# A minibinder against a DUF4019 domain: helix, loops and strands

A phenylalanine on one of the target's strands marked the site, with small polar and aliphatic residues around it and a short, glycine-containing helix nearby. The target was a DUF4019 domain-containing protein from a Gammaproteobacteria bacterium, and the binder had 70 residues. All structures and binding effects here were model predictions, and experiments might show something different.

Target sequence: MSVKCLKSGFAHICLFAAMFMLLACEKTLEVDPNEVAGSFYTHLKNKDFEAASQMLSEGILGTASRQRWIDFMANVQTDLGGLKNIRIRNVETNTVRAGRMFTFDVSGQYENGNSAETLTLFQSLSASDLEIVSYVVKANGLKAVVPY

Starting binder: NEEYEEFDRLVSESLRKRKEKADSEDGEIKQLPPAVLAFESLKNEQDRYDIFEYIRKQYSEEELKEILAV

Computed backbone of the complex, before any changes:
């Protein structure tokens, strides 16, 4: 066998391996948790509570109906005024065998006050999307009660 | 496994009671940890078991009973 044949065969093997690794990378590409958190808060800023509620996990919807969660999110903005801006203060990531959990510490700026908020997203190994498993709001003047 | 099945029963009962209370009042019920809600969202039994193991490493048996109580 000539050196040219060996080099040609090796180059084909490397190209296929590189293509396979690129396909594997694409299959493992994940939704950016910052984009999902941003999308949730954009819905809240637009007072699109139905769209925000569509991001809730089946687990959190086990605590209360989707409509009760919609009412909660709307009532937060009744109590504090409209949401103007947010700032992500910290993101904690917990990786377990079943998936990944991302916990956002968020400062909320509302027309009539500020909040400390926690948003937790979960992605199972079997799911492509991140879903909300916790949303907590703390603020002076908040009368709305987190639904169960 | 008996511990897993007991945990699953406790979570299901806690969610049922919470949902009943959510309709009737603004009483203070401690919000469930996100990992418990992740557990409830999962359908695959191995994934549910893996989250259960994570949860019991984070909380004592007494803490879990307190958290799940309504």
């Amino acid at each position: 066998m000539s050196v040219k044949c060996l080099k040609s065969g090796f180059a084909h093997i490397c190209l296929f391996a590189a293509m396979f690794m690129l396909l594997a990378c694409e299959k493992t590409l994940e939704v950016d948790p910052n984009e999902v958190a941003g999308s949730f808060y954009t819905h809240l800023k637009n007072k699109d509570f139905e769209a925000a509620s569509q991001m809730l996990s089946e687990g959190i919807l086990g605590t209360a109906s989707r409509q009760r969660w919609i009412d909660f999110m709307a009532n937060v903005q009744t109590d504090l005024g409209g949401l103007k801006n947010i700032r992500i203060r910290n993101v904690e990531t917990n990786t377990v065998r079943a998936g990944r959990m991302f916990t956002f510490d968020v400062s909320g700026q509302y027309e009539n006050g500020n909040s400390a908020e926690t948003l937790t997203l979960f992605q199972s190994l079997s799911a492509s999307d991140l879903e909300i498993v916790s949303y907590v709001v703390k603020a002076n003047g908040l009368k709305a009660v987190v639904p169960y | 496994n008996e511990e897993y099945e007991e945990f699953d029963r406790l979570v299901s009962e806690s969610l049922r009671k919470r949902k009943e209370k959510a309709d009737s009042e603004d009483g203070e019920i401690k919000q469930l940890p996100p990992a418990v809600l992740a557990f409830e969202s999962l359908k695959n039994e191995q994934d549910r078991y893996d989250i259960f193991e994570y949860i019991r490493k984070q909380y004592s048996e007494e803490e879990l009973k307190e958290i799940l109580a309504v």

That phenylalanine was the target's F122. Binder helix 1 lay along target residues 61–68, helix 2 spanned the target's G59 and neighbouring strands, and helix 3 reached target residues 96–98. Each design was compared with its parent, the best design up to that point. Every binder position discussed is numbered 54 or lower, and every target position 57 or higher.

## Helix 2 and the following loop

Under the S41A replacement, interaction with the target was predicted to be disfavoured. In the parent, binder S41 hydrogen-bonded to target S57 and the backbone of G59. Alanine lacks the hydroxyl for such bonds, a plausible cause, although this design could not be placed on the target with confidence. The parent was kept.

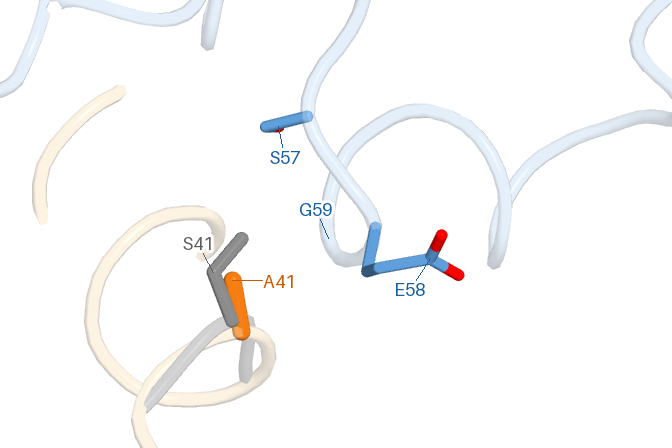
S41A laid onto the parent's pose near target S57, E58 and G59, with the old side chain in gray, the new one in orange and target residues in blue. Here and below, any dashes link polar atoms that lie close in one sampled model; a bond that most other predictions lack is treated as absent in the text.

Next came P34T, which hurt predicted binding severely. Binder P34, in helix 2, had rested against target T120 and S134. Threonine gave up the rigid, nonpolar ring, but the modelled complex was too uncertain to show what followed from that. Proline stayed.

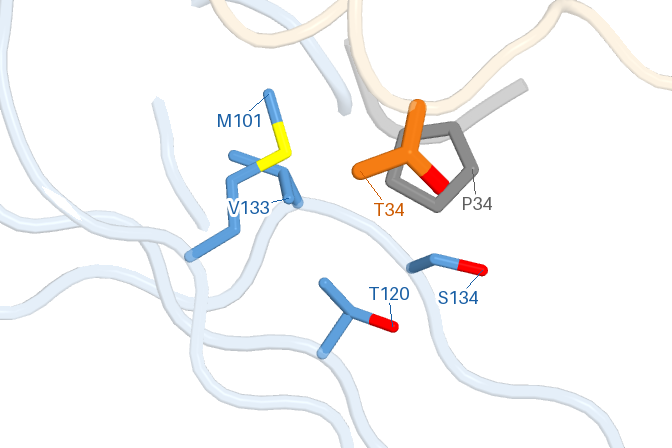
P34T beside target M101, T120, V133 and S134.

The L37Y+E40F+D47N design was built from the same parent and was computed to be the weaker binder. The pose shifted. Binder position 37 left target G59, I60 and V133 for S134 and Y148, position 40 moved from G59 to T63, and position 47 stayed by A98. Binder K19 lost its hydrogen bond to the L61 backbone and approached the like-charged target R68. The aromatic rings may have been too bulky for the original fit, but no replacement could be blamed individually, and none was kept.

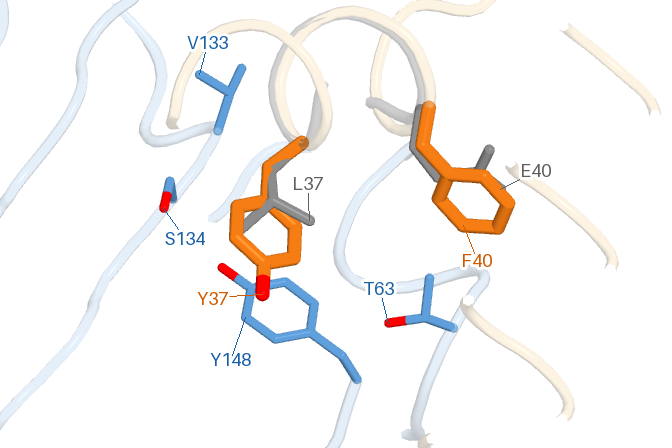
L37Y+E40F near target T63, V133, S134 and Y148, with the old binder laid onto the new pose.

After L42K, predicted binding deteriorated. Binder L42, in the loop after helix 2, had leaned on target F122. Lysine still touched that ring, reached S124 and formed a salt bridge with E131. The added contacts did not explain the loss; perhaps an exposed ion pair was poor compensation for leucine's hydrophobic cover of the ring. Leucine was retained.

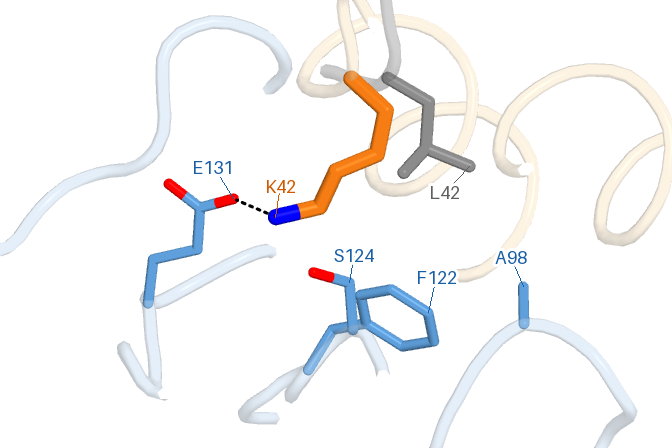
L42K with target A98, F122, S124 and E131.

## Helix 3 and the neighbouring helices

With I51M, the modelled interaction was favoured. Both side chains at this helix 3 position contacted target A98 and F122, and binder I29 lost its contact with target Y148, so the contacts offered no clear reason. Flexible, unbranched methionine may have fitted the aromatic ring better, and it also suits a helix. This design became the parent.

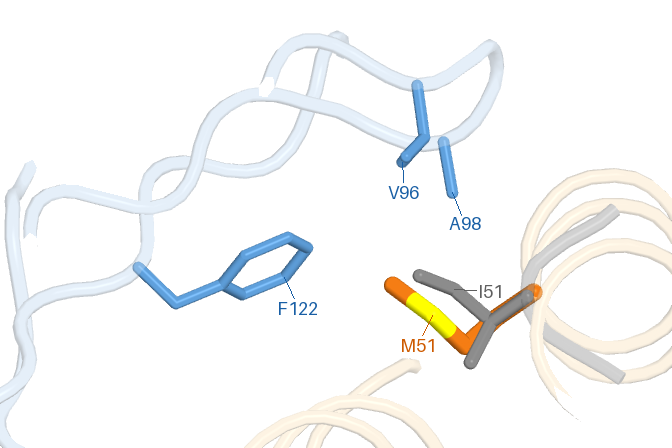
I51M with target V96, A98 and F122.

L15I, in helix 1, made no appreciable difference to predicted binding. Isoleucine lay against target G62 and T63 just as leucine had, while binder L37 exchanged target G59 for Y148. This shallow patch seemed to accept either aliphatic shape. The parent kept L15.

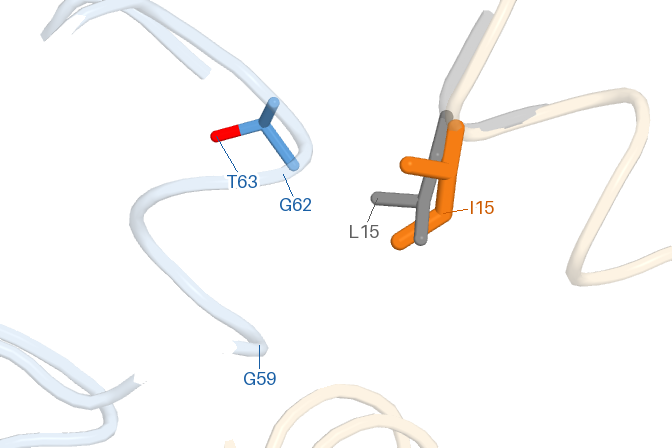
L15I with target G59, G62 and T63.

P34T was then built on the M51 parent, and was computed to be much the weaker binder. This time there was a pose to inspect. Threonine kept target T120 but traded S134 for V133, and binder L37 came away from G59 and I60, although I29 regained Y148. Proline may therefore have helped seat helix 2 as well as touching the strands. It was retained.

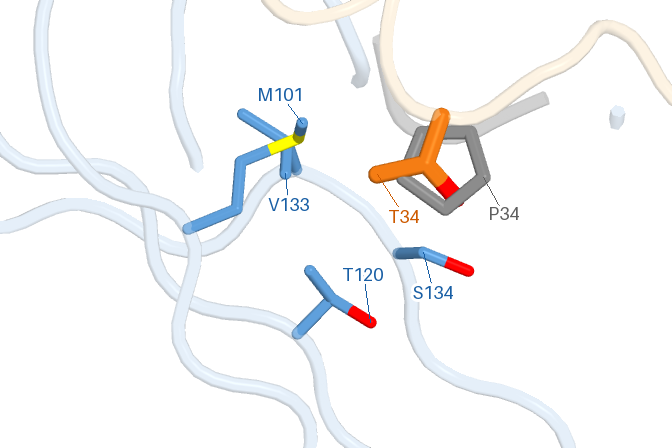
P34T on the M51 parent, near target M101, T120, V133 and S134.

Predicted binding improved after D47E. The aspartate in binder helix 3 had only grazed target A98, L125 and S126. Glutamate hydrogen-bonded to both the side chain and the backbone of S126, suggesting that the extra methylene brought the carboxylate within reach of this loop. E47 was carried forward.

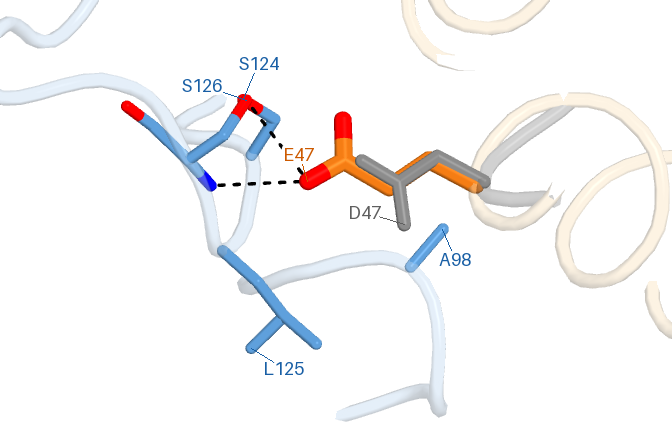
D47E with target A98, S124, L125 and S126.

## Where helices 1 and 2 meet the target

Under A38V, the interaction was predicted to be disfavoured. Binder A38 faced target F122 from helix 2. Valine kept that contact and added V133, but binder D50 lost target A98. A branched side chain may have crowded the space and propped helix 3 away, and valine is also a poorer helix former. Alanine stayed.

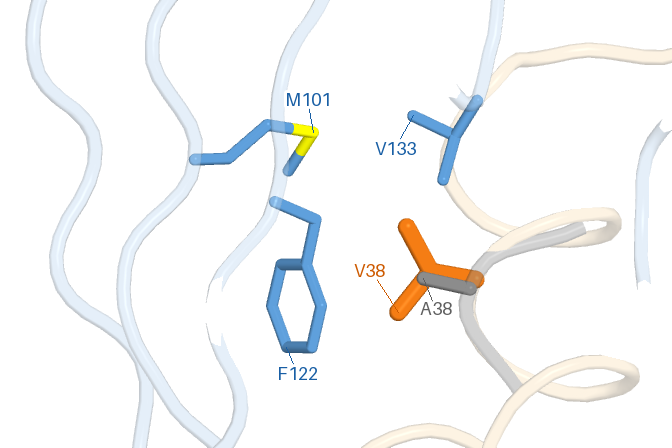
A38V with target M101, F122 and V133.

The combination D23E+E40A+S41T helped predicted binding. In helix 1, D23 had hardly reached target R68, whereas E23 hydrogen-bonded to S65. In helix 2, A40 only skimmed target G59, which glutamate had lain against. T41 preserved the bonds to S57 and the G59 backbone and pressed closer to S57, while binder Q31 lost target V146. This design alone could not apportion the credit, and all three replacements entered the parent.

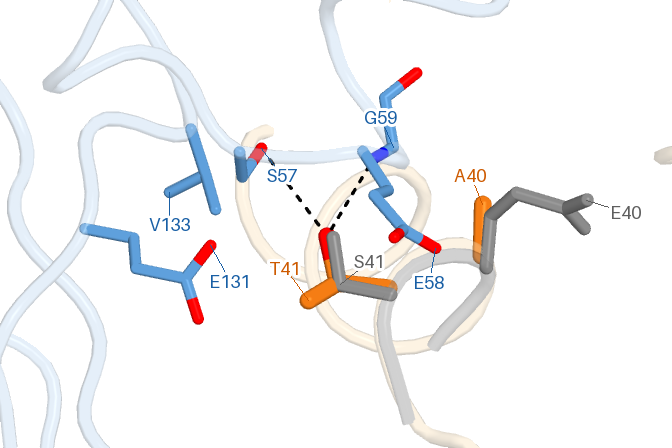
The E40A+S41T part of the design, with target S57, E58, G59, E131 and V133.

The T41S reversion, made from that new parent, was modelled as the stronger binder. Serine kept the hydrogen bonds to target S57 and G59 without threonine's extra packing. Binder Q31 gained a bond to target S134, and E47 to S124. Together with S41A, this suggested that the site preferred a hydroxyl with minimal bulk, and that the preceding gain had come from position 23, position 40 or both. S41 was carried forward.

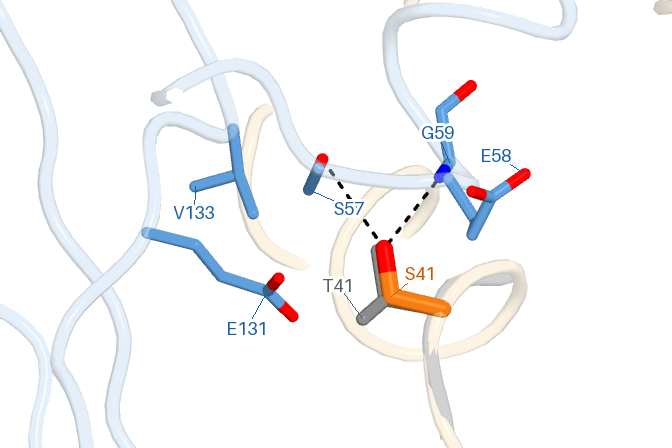
T41S with target S57, E58, G59, E131 and V133.

After E23D, predicted binding remained comparable. Aspartate now made the same hydrogen bonds as glutamate, to the side chain and backbone of target S65, and also nestled against that residue. Either acid apparently served, which pointed indirectly to E40A as the source of the combined design's gain. The parent kept E23.

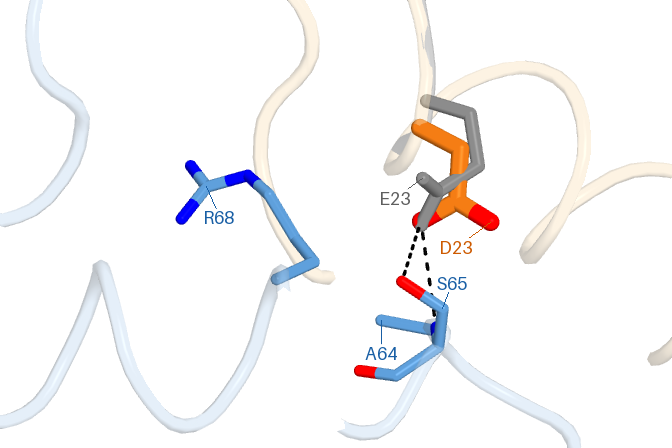
E23D with target A64, S65 and R68.

With A40G, the computed interaction was strongly disfavoured. Neither residue did more than brush target G59, so direct contact did not account for the result. Binder L15 lost target T63 and K19 lost G62 and S65, while L37 picked up Y148. Glycine probably loosened helix 2, disturbing the seating of helix 1 as well. Alanine was retained.

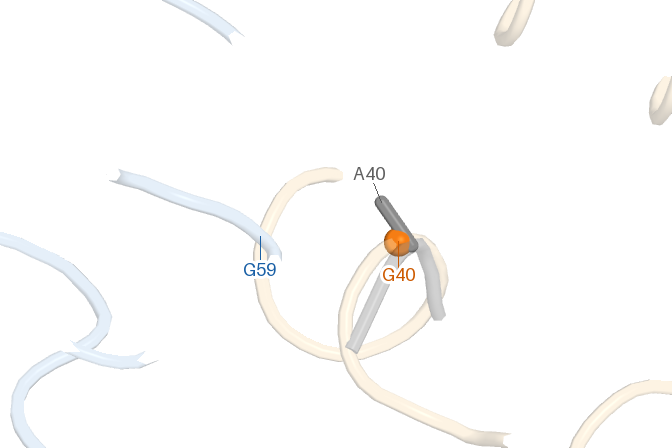
A40G opposite target G59.

## Helix 1, the following loop and helix 2

L15K+I29T+L37I hurt predicted binding. Binder I29, in the loop after helix 1, had been tucked among target A64, R68, W69, F72 and P147; threonine left them all and only grazed Y148. K15 and I37 each lost target T63, binder K19 lost G62, and E23 lost its bonds to S65. Withdrawal from the aromatic cluster was a plausible cause, but it was not tested alone. The parent stood.

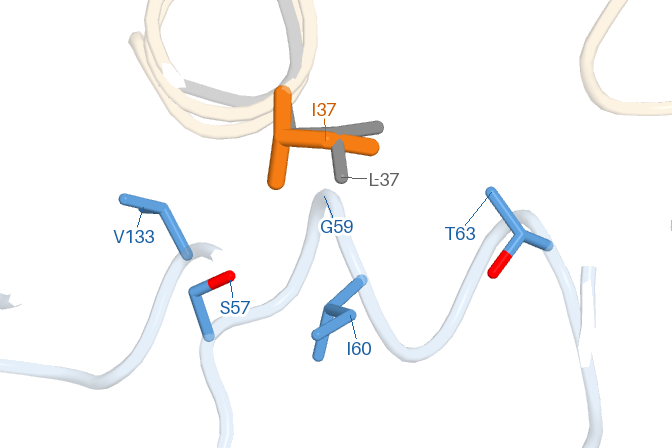
The L37I part of the design, with target S57, G59, I60, T63 and V133.

Built from the same parent, L15H was predicted to be the weaker binder. Histidine touched target G59 and G62 where leucine had touched G62 and T63, and binder L37 also lost T63. Since isoleucine had kept T63 and been tolerated, an aliphatic side chain seemed to cover this patch better than a polar ring. Leucine stayed.

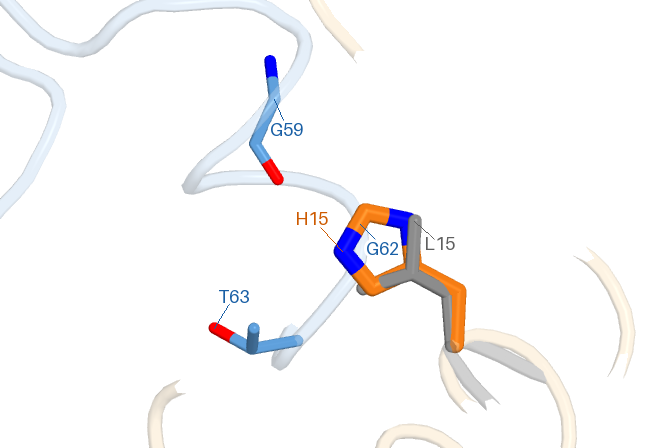
L15H with target G59, G62 and T63.

Predicted binding deteriorated sharply after E23R. Arginine lost the hydrogen bonds to target S65 and found no lasting partner. Binder K19 also let go of S65, A22 of A64, and the G27 backbone of R68. Both acids had suited this position, so the likely problem was a long cation that could not accept those bonds and sat near the target's own R68. E23 was kept.

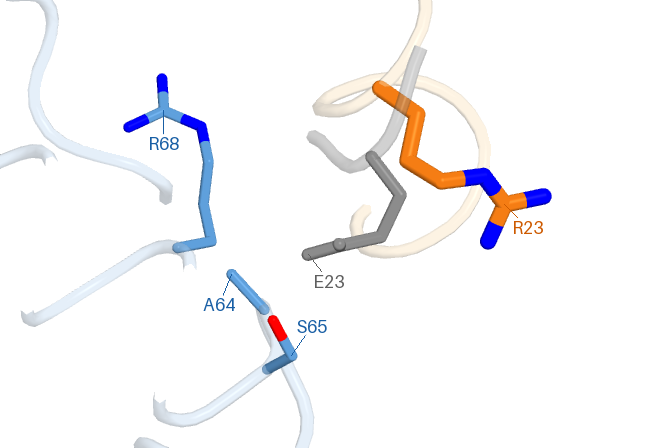
E23R with target A64, S65 and R68.

Under Q31M, the modelled interaction was essentially unaffected. Binder Q31, in the loop before helix 2, had contacted target W69 and P147 and hydrogen-bonded to S134 and the Y135 backbone. Methionine instead lay against I60, W69 and S134. Nonpolar contact may have offset the lost bonds on this mixed surface. Glutamine remained in the parent.

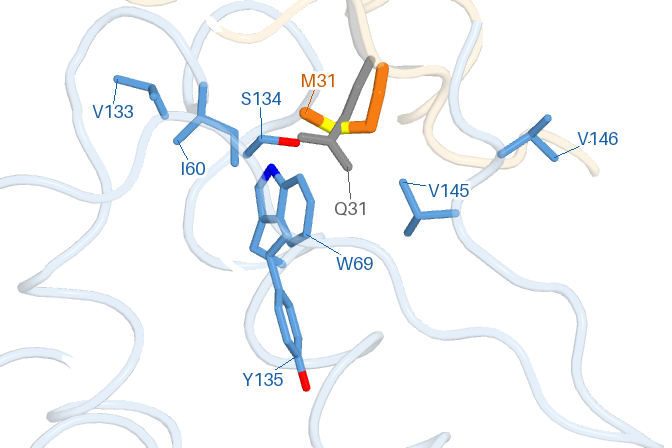
Q31M with target I60, W69, S134 and Y135 among the surrounding residues.

E28D, in the same loop, did not noticeably change predicted binding. Both acids touched target V145 and neither made a steady polar bond to the target, so side-chain length seemed to matter little here. The parent kept E28.

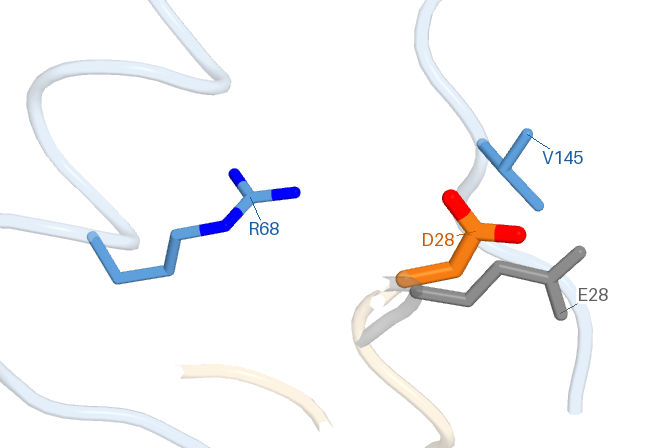
E28D with target R68 and V145.

The K19Y+E23K+S41R design was computed to be a far weaker binder than its parent. The pose shifted. Binder position 19 left target residues 61–65 to hydrogen-bond with R68 and touch V145 and Y148, while K23 had no stable partner. R41 abandoned target S57 and G59 for I60, V133 and the P147 backbone, and binder L15 lost G62 and T63. The loss was consistent with the earlier results at positions 23 and 41, but could not be assigned to one replacement. None was kept.

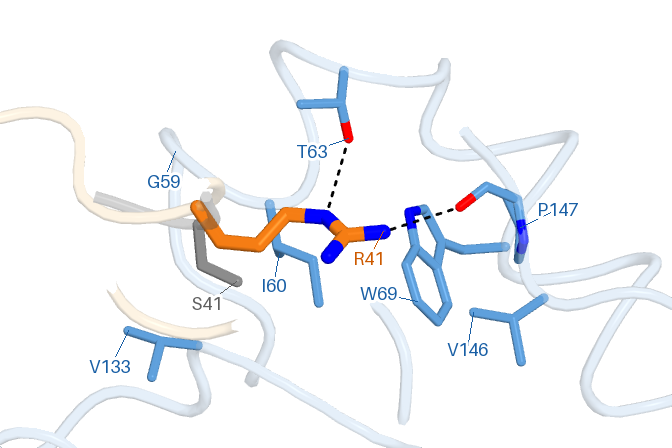
S41R near target G59, I60, V133 and P147, with the old binder laid onto the new pose.

## The whole interface

The best design was the one produced by T41S, differing from the start by D23E+E40A+D47E+I51M. It was predicted to bind far better than the starting binder, with a confidently modelled interface.

Final binder: NEEYEEFDRLVSESLRKRKEKAESEDGEIKQLPPAVLAFASLKNEQERYDMFEYIRKQYSEEELKEILAV

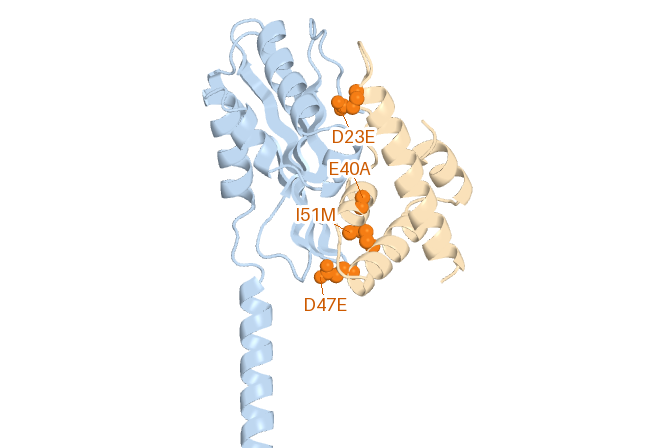
The final complex, with the target in pale blue, the binder in pale orange and side chains that differ from the start as orange spheres.

Around target F122, the predictions favoured nonpolar side chains of the appropriate size: alanine at binder position 38, leucine at 42 and methionine at 51. Along helix 2 they favoured proline at 34 against target T120 and S134, and alanine at 40 opposite G59. Helix 1 did best with an aliphatic residue at 15 over target G62 and T63. Binder K19, I29 and L37 also carried much of the modelled interface, I29 against the target's W69 and F72, though they were replaced only in combinations.

The favoured polar contacts were to target serines: binder S41 to S57 and the nearby G59 backbone, either acid at 23 to S65, and glutamate at 47 to S124 and S126. Positions 28 and 31 tolerated the alternatives tried. The predictions argued against threonine at 34, glycine at 40, a positive charge at 23 or 42, histidine at 15, extra bulk at 38 or 41, and loss of the hydroxyl at 41.